The target is a polyketide cyclase from Actinomycetes.

Target sequence: MSENTVPVDGDSAPGAGLTSDDVPDEIVRSVHIEADVQTVWAIVSEPGWFINDGTWTDHEITTEGDVSRVVDPVHGEFTIGTVELDPPRRAVFRWLGGMAGEVDEAQANLVEFMIEDHGSGVVLTVRETGFAGLHDDAAVRRRRFEENSEGWVSELELARVRAEGGG

Starting binder sequence: MSFTYIRYVRRLREFAGRPLTPEELEAVRQLVREYPPDVLDRIKVEIKDGRLYFYLRGKRLIFQ

Predicted structure:
């Protein structure tokens, strides 16, 4: 039986917070989407779909092999590696550290999107791993973990809205 | 690069009231690469003659 990984009753220790030394290696976040699996798959199988500025943005994408250059009109270019596509339920990418076309697969976090049936729709889950090796300074790892955790909540919401026909 | 860069670009666009230029985007990439997020929060940003200037501890930061 899986352990509870998140306290749920509001009975957290007073004054307790995560220290820089307790940075988890992975982020897991989910959203329920009232859309069919193929609709959600079309969204999350696109390299760099999660590069947005508060609203959904279509990108210009050029792909050679497993490497995609993603051009965002606000943020410029990103390089995304595609590690695995298992249609219609699983897509795995790498954040390839550099924005000006740099690629460093040895230090890129993995980003996995998974789609599972749930009721009349699906649950879309993101799992990002690699924070333990991200940087020598634990405080830097902690802040990147925290910022990406918030980022995934926001991007999953954009995916939900897009998939449900909002837009 | 990560959501740190994306968030910082958004803050600067809101502050400037305009899109960032390619040169400004490159400056931000260098800042995010060089400094942890808590230091990024302490970088002072000014607009002068339509251009962004960045300061840390009173020293103007210079970019390539």

All structures and binding outcomes here come from computed predictions, and none is measured.

## Round 1

For the binder substitutions p.Thr4Asn and p.Val9Ser, the predicted direction of binding is steeply downward. In the starting design, which is the reference, first-helix residues Thr4 and Val9 respectively hydrogen-bond to target Glu147 and pack against target His75. The variant cannot be placed reliably. Small, polar serine plausibly covers the histidine poorly, though either substitution could be responsible.

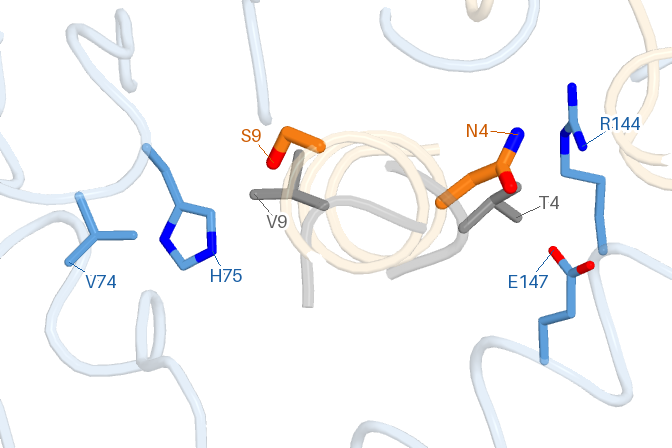
The binder's p.Thr4Asn and p.Val9Ser, with old side chains gray, new ones orange, and target Val74, His75, Arg144 and Glu147 blue. Here and below, any dashes link polar atoms that lie close in one sampled model; the text follows the consensus of the predictions, so the two can differ.

## Round 2

Together, p.Met1Gln, p.Arg10Gln, p.Leu25Tyr and p.Pro37Arg are a large predicted loss for binding. In the reference, Met1 rests on target Met99, Leu25 on target His75, and Pro37 on target Arg143 and Glu147, while Arg10 forms a salt bridge with target Asp53. Glutamine cannot supply that charge, but with no dependable model of the complex, the cause remains open.

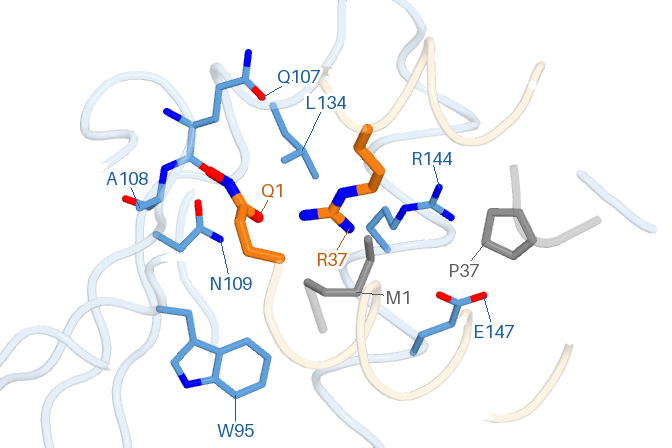
p.Met1Gln and p.Pro37Arg, with target residues including Trp95, Arg144 and Glu147.

## Round 3

With p.Ile6Leu and p.Arg7Gln, predicted binding holds, and the reference stays. Leu6 extends its packing from target His75 to Phe78 and Trp95. Gln7 gives up arginine's salt bridge to target Glu150 and hydrogen bond to the Glu147 backbone. Either these contacts matter little or the added packing compensates.

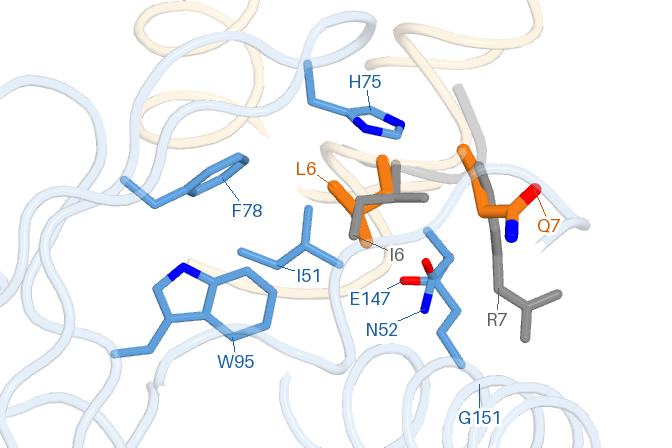
p.Ile6Leu and p.Arg7Gln, with target His75, Phe78, Trp95 and Glu147.

## Round 4

For p.Leu25Lys, modelled binding moves sharply downward. Leu25, in the binder's second helix, packs against target His75; with lysine there, no credible binding arrangement emerges. This lone substitution suggests that the histidine needs a nonpolar neighbor here, and that a charged group is costly to shield from water.

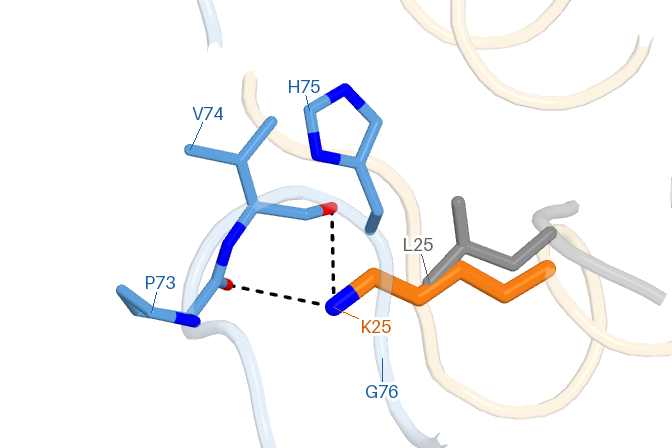
p.Leu25Lys, with target Pro73, Val74, His75 and Gly76.

## Round 5

The combination of p.Met1Phe, p.Tyr5Trp, p.Arg29Lys and p.Arg33Glu is a heavy loss for predicted binding, leaving the binder's placement uncertain. Reference Tyr5 packs on target His75 and Phe78 and hydrogen-bonds to the His75 backbone, while Arg29 bonds to the target backbone at His75 and Glu77. Tryptophan lacks the hydroxyl and lysine the branched donor group, so either may disturb this network. Met1 also lies against target Met99, whereas Arg33 has no stable partner.

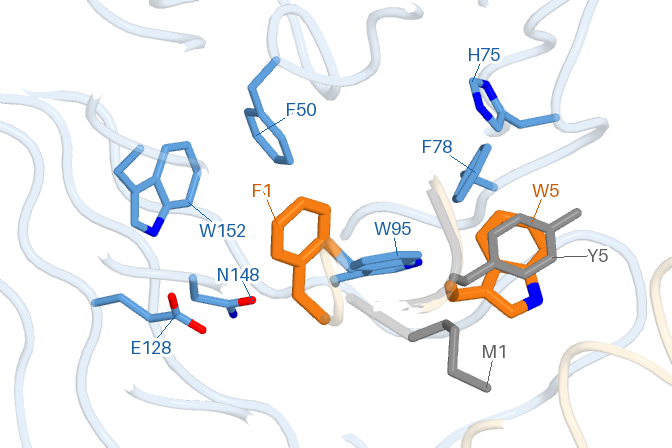
p.Met1Phe and p.Tyr5Trp, with target His75, Phe78, Trp95 and Trp152.

## Round 6

When p.Arg7Ile and p.Pro19Leu are introduced, predicted binding improves, and this design becomes the reference. Ile7 trades arginine's polar contacts for packing against target Glu147. In a binder loop, Leu19 reaches target Val74, which proline did not steadily touch, while binder Arg13 loses its packing there. Added nonpolar contact is a plausible explanation, although neither substitution is isolated.

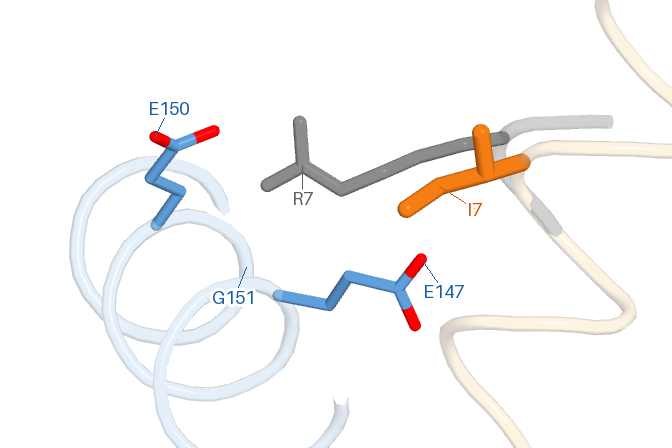
p.Arg7Ile, with target Glu147, Glu150 and Gly151.

## Round 7

For p.Arg33His and p.Arg42Gln, expected binding moves in neither direction, so neither is kept. Binder position 33 only grazes the target, at Ala100 before and Gly101 afterward, and position 42 makes no lasting contact. Both charges appear dispensable.

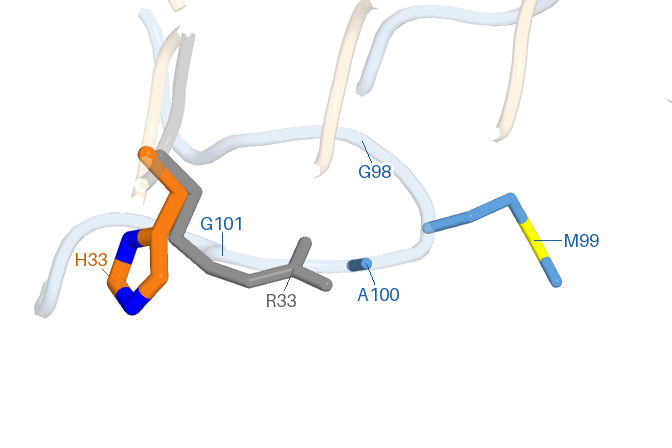
p.Arg33His, with target Gly98, Met99, Ala100 and Gly101.

## Round 8

The set p.Arg29Tyr, p.Arg33Asn, p.Arg42Phe and p.Leu56Phe is a severe predicted loss for binding, and yields no trustworthy complex. Of the replaced residues, only Arg29 engages the target firmly, through the backbone of His75 and Glu77. Tyrosine is unlikely to reproduce those hydrogen bonds, though the other substitutions could also disturb the binder's fold.

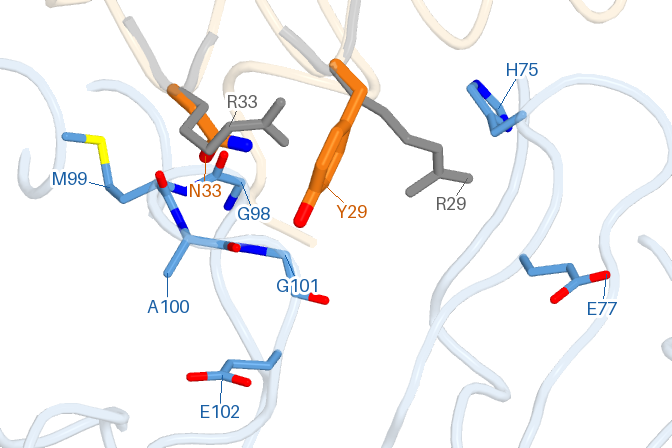
p.Arg29Tyr and p.Arg33Asn, laid onto the earlier design's pose, with target His75, Glu77 and Met99.

## Round 9

With p.Arg13Lys alone, modelled binding improves, giving a new reference. Lys13 preserves the salt bridge to target Asp53 and restores packing on target Val74, while binder Val32 comes to rest on target Met99. The slimmer lysine may fit better beside Leu19, laying its hydrocarbon stem on the valine while its charged tip meets the aspartate.

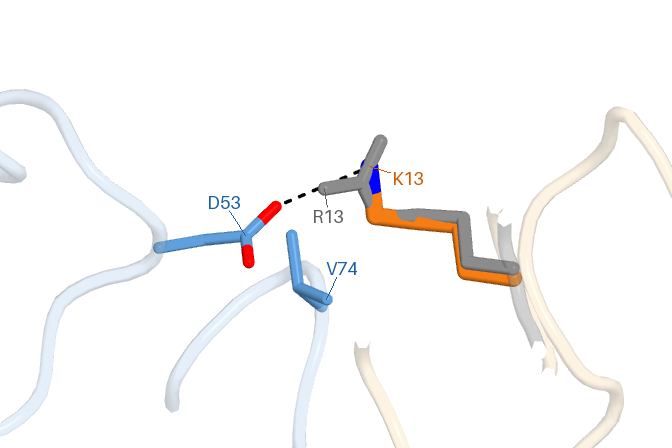
p.Arg13Lys, with target Asp53 and Val74.

## Round 10

For p.Lys13Met and p.Leu25Ser, the computed direction of binding is far downward, with no well-defined position on the target. Methionine cannot form the salt bridge to target Asp53, and serine offers little to cover target His75. Round 4 makes position 25 a suspect, but the lost charge may contribute.

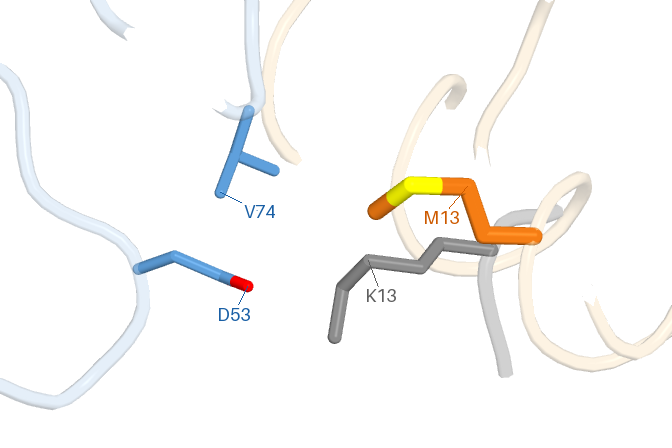
p.Lys13Met, with target Asp53 and Val74.

## Round 11

Taken together, p.Met1Gln, p.Tyr5Val, p.Leu25Ile and p.Arg60Lys are a loss for predicted binding. Val5 retains none of tyrosine's contacts with target His75 and Phe78, and Gln1 leaves target Met99 to brush Gln107 and Arg144. Ile25 still packs on target His75 and adds Gly76, while position 60 remains out of contact. Binder Ile6 gains packing on target Ile51 and Phe78, but binder Arg11 approaches the like-charged target Arg143. The missing aromatic ring is a likely contributor.

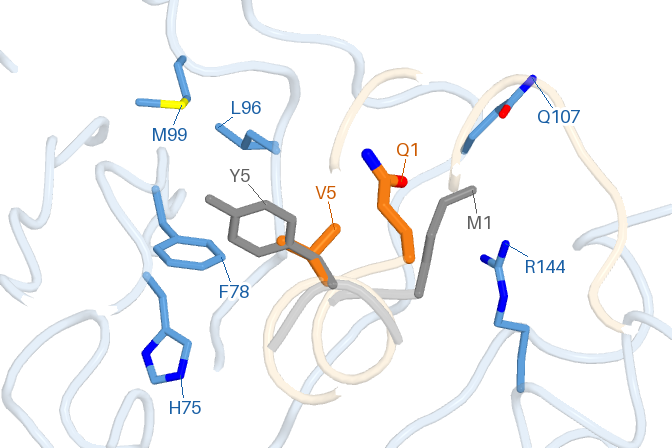
p.Met1Gln and p.Tyr5Val, with target His75, Phe78, Met99 and Gln107.

## Round 12

Under p.Asp38Gln and p.Ile62Val, predicted binding holds and the reference is unchanged. In the binder's third helix, Asp38 only skims target Arg143, and Gln38 similarly skims target Ala139, Val140 and Arg143. Position 62 has no consistent contact. Such marginal contact may explain why removing the negative charge costs nothing evident.

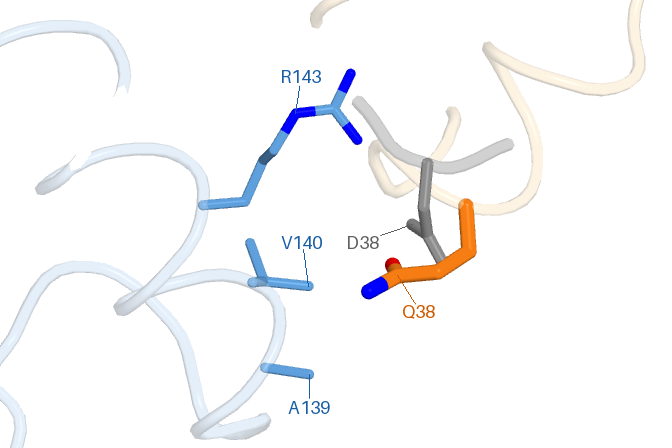
p.Asp38Gln, with target Ala139, Val140 and Arg143.

## Round 13

For p.Tyr5Asn and p.Val9Ala, expected binding heads strongly downward. Ala9 still touches target His75, but Asn5 keeps only the packing on target Phe78. Binder Arg29 also loses its hydrogen bonds to the target backbone at His75 and Glu77, suggesting that shrinking these side chains unsettles their neighbors.

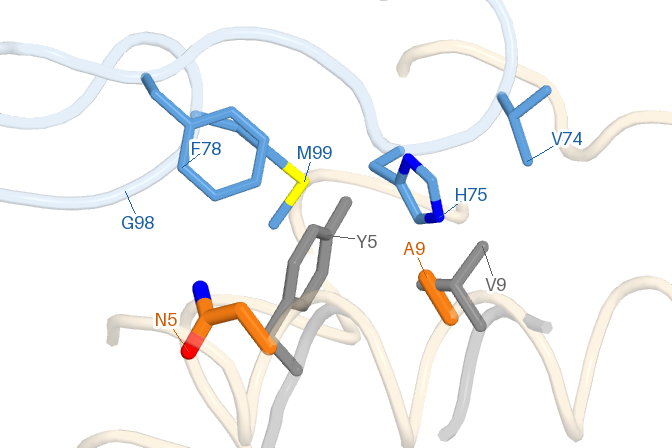
p.Tyr5Asn and p.Val9Ala, with target Val74, His75 and Phe78.

## Round 14

By itself, p.Tyr5Gly is a major loss for modelled binding. Gly5 merely grazes target Met99, abandoning tyrosine's contacts with target His75 and Phe78, and binder Arg29 again lets go of the target backbone. A new salt bridge between binder Arg33 and target Glu102 does not compensate. Tyr5 appears both to grip this loop and to support the surrounding contacts, although glycine may also weaken the helix.

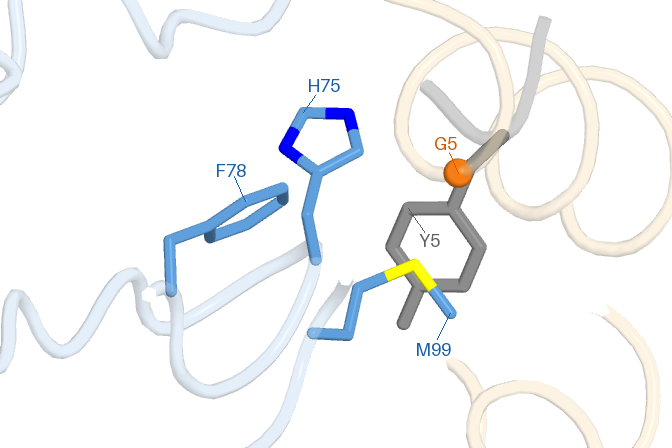
p.Tyr5Gly, with target His75, Phe78 and Met99.

## Round 15

In the case of p.Arg33Lys, computed binding holds, and the reference stands. Arg33 here packs on target Ala100; Lys33 instead lies on target Met99, which binder Val32 ceases to touch. One peripheral contact seems to serve about as well as another.

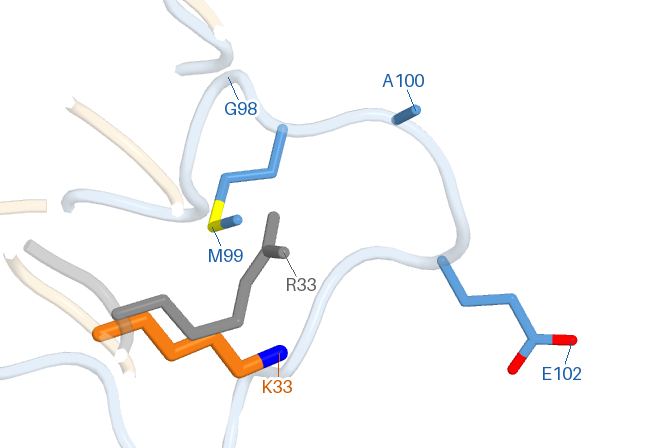
p.Arg33Lys, with target Met99, Ala100 and Glu102.

## Round 16

For p.Lys13Arg and p.Arg33Glu, predicted binding trends downward. Arg13 keeps the salt bridge to target Asp53 but loses the packing on Val74, reversing the change of round 9. Glu33 exchanges packing on target Ala100 for glancing contacts and may be repelled by target Glu102. The reversion alone could explain the decline.

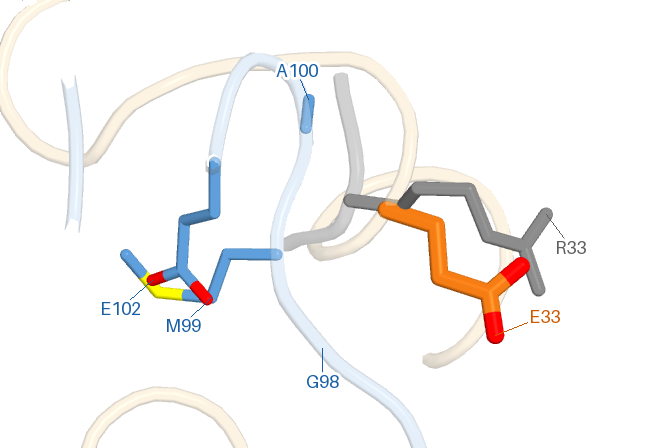
p.Arg33Glu, with target Gly98, Ala100 and Glu102.

## Round 17

Jointly, p.Tyr8Phe, p.Val28Ala, p.Arg33Lys and p.Asp38Gln are a predicted gain for binding, and all are carried forward. Gln38 now hydrogen-bonds to the backbone of target Ala139, and Lys33 leaves target Ala100 to brush Met99. Positions 8 and 28 make no persistent target contact before or after. Binder Arg10 loses its packing on target Asp53 and a hydrogen bond to the Asn52 backbone. The substitutions at 33 and 38 appeared earlier in neutral rounds, so the contacts do not fully explain the gain.

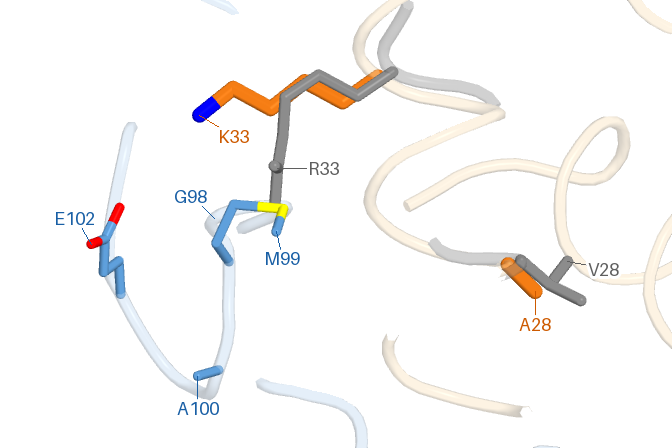
p.Arg33Lys and p.Val28Ala, with target Gly98, Met99, Ala100 and Glu102.

## The final design

The best design overall combines the substitutions of rounds 6, 9 and 17. It is predicted to bind far better than the starting design, through a confidently modelled interface.

Final binder sequence: MSFTYIIFVRRLKEFAGRLLTPEELEAARQLVKEYPPQVLDRIKVEIKDGRLYFYLRGKRLIFQ

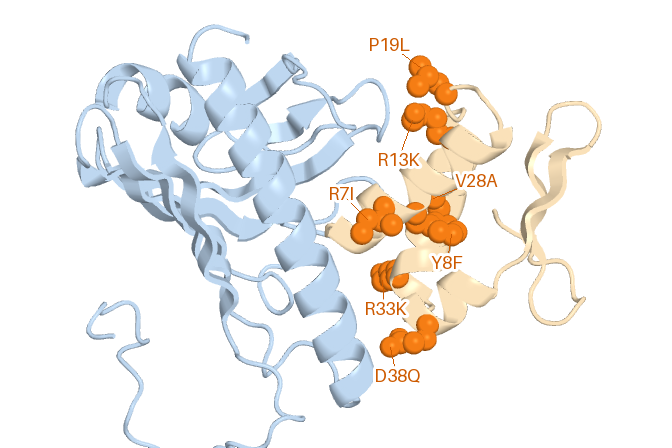
The final complex, with the target pale blue, the binder pale orange, and side chains that differ from the start as orange spheres.

The predictions favor a binder that encloses target His75 with Tyr5 and the nonpolar Ile6, Val9 and Leu25, while Arg29 hydrogen-bonds to the adjacent target backbone. Beside this core, they favor positive charges facing target Asp53, from Arg10 and Lys13, with Lys13 and Leu19 covering target Val74.

Along the target's helical face, the favored design packs Phe3 against Trp152 and Ile7 against Glu147. Binder Thr4 hydrogen-bonds to target Arg144 and Glu147, binder Pro36 and Pro37 supply packing, and binder Asp41 pairs with target Arg143. These roles rest mainly on modelled contacts, since none is tested in isolation.

The clearest things to avoid, by prediction, are stripping the side chain from position 5 and placing lysine at 25. Every design that replaces Tyr5, Val9, Leu25 or Arg29 fares worse, though usually with other substitutions present. Peripheral position 33 accepts arginine, lysine or histidine, leaving more freedom at the rim than around target His75.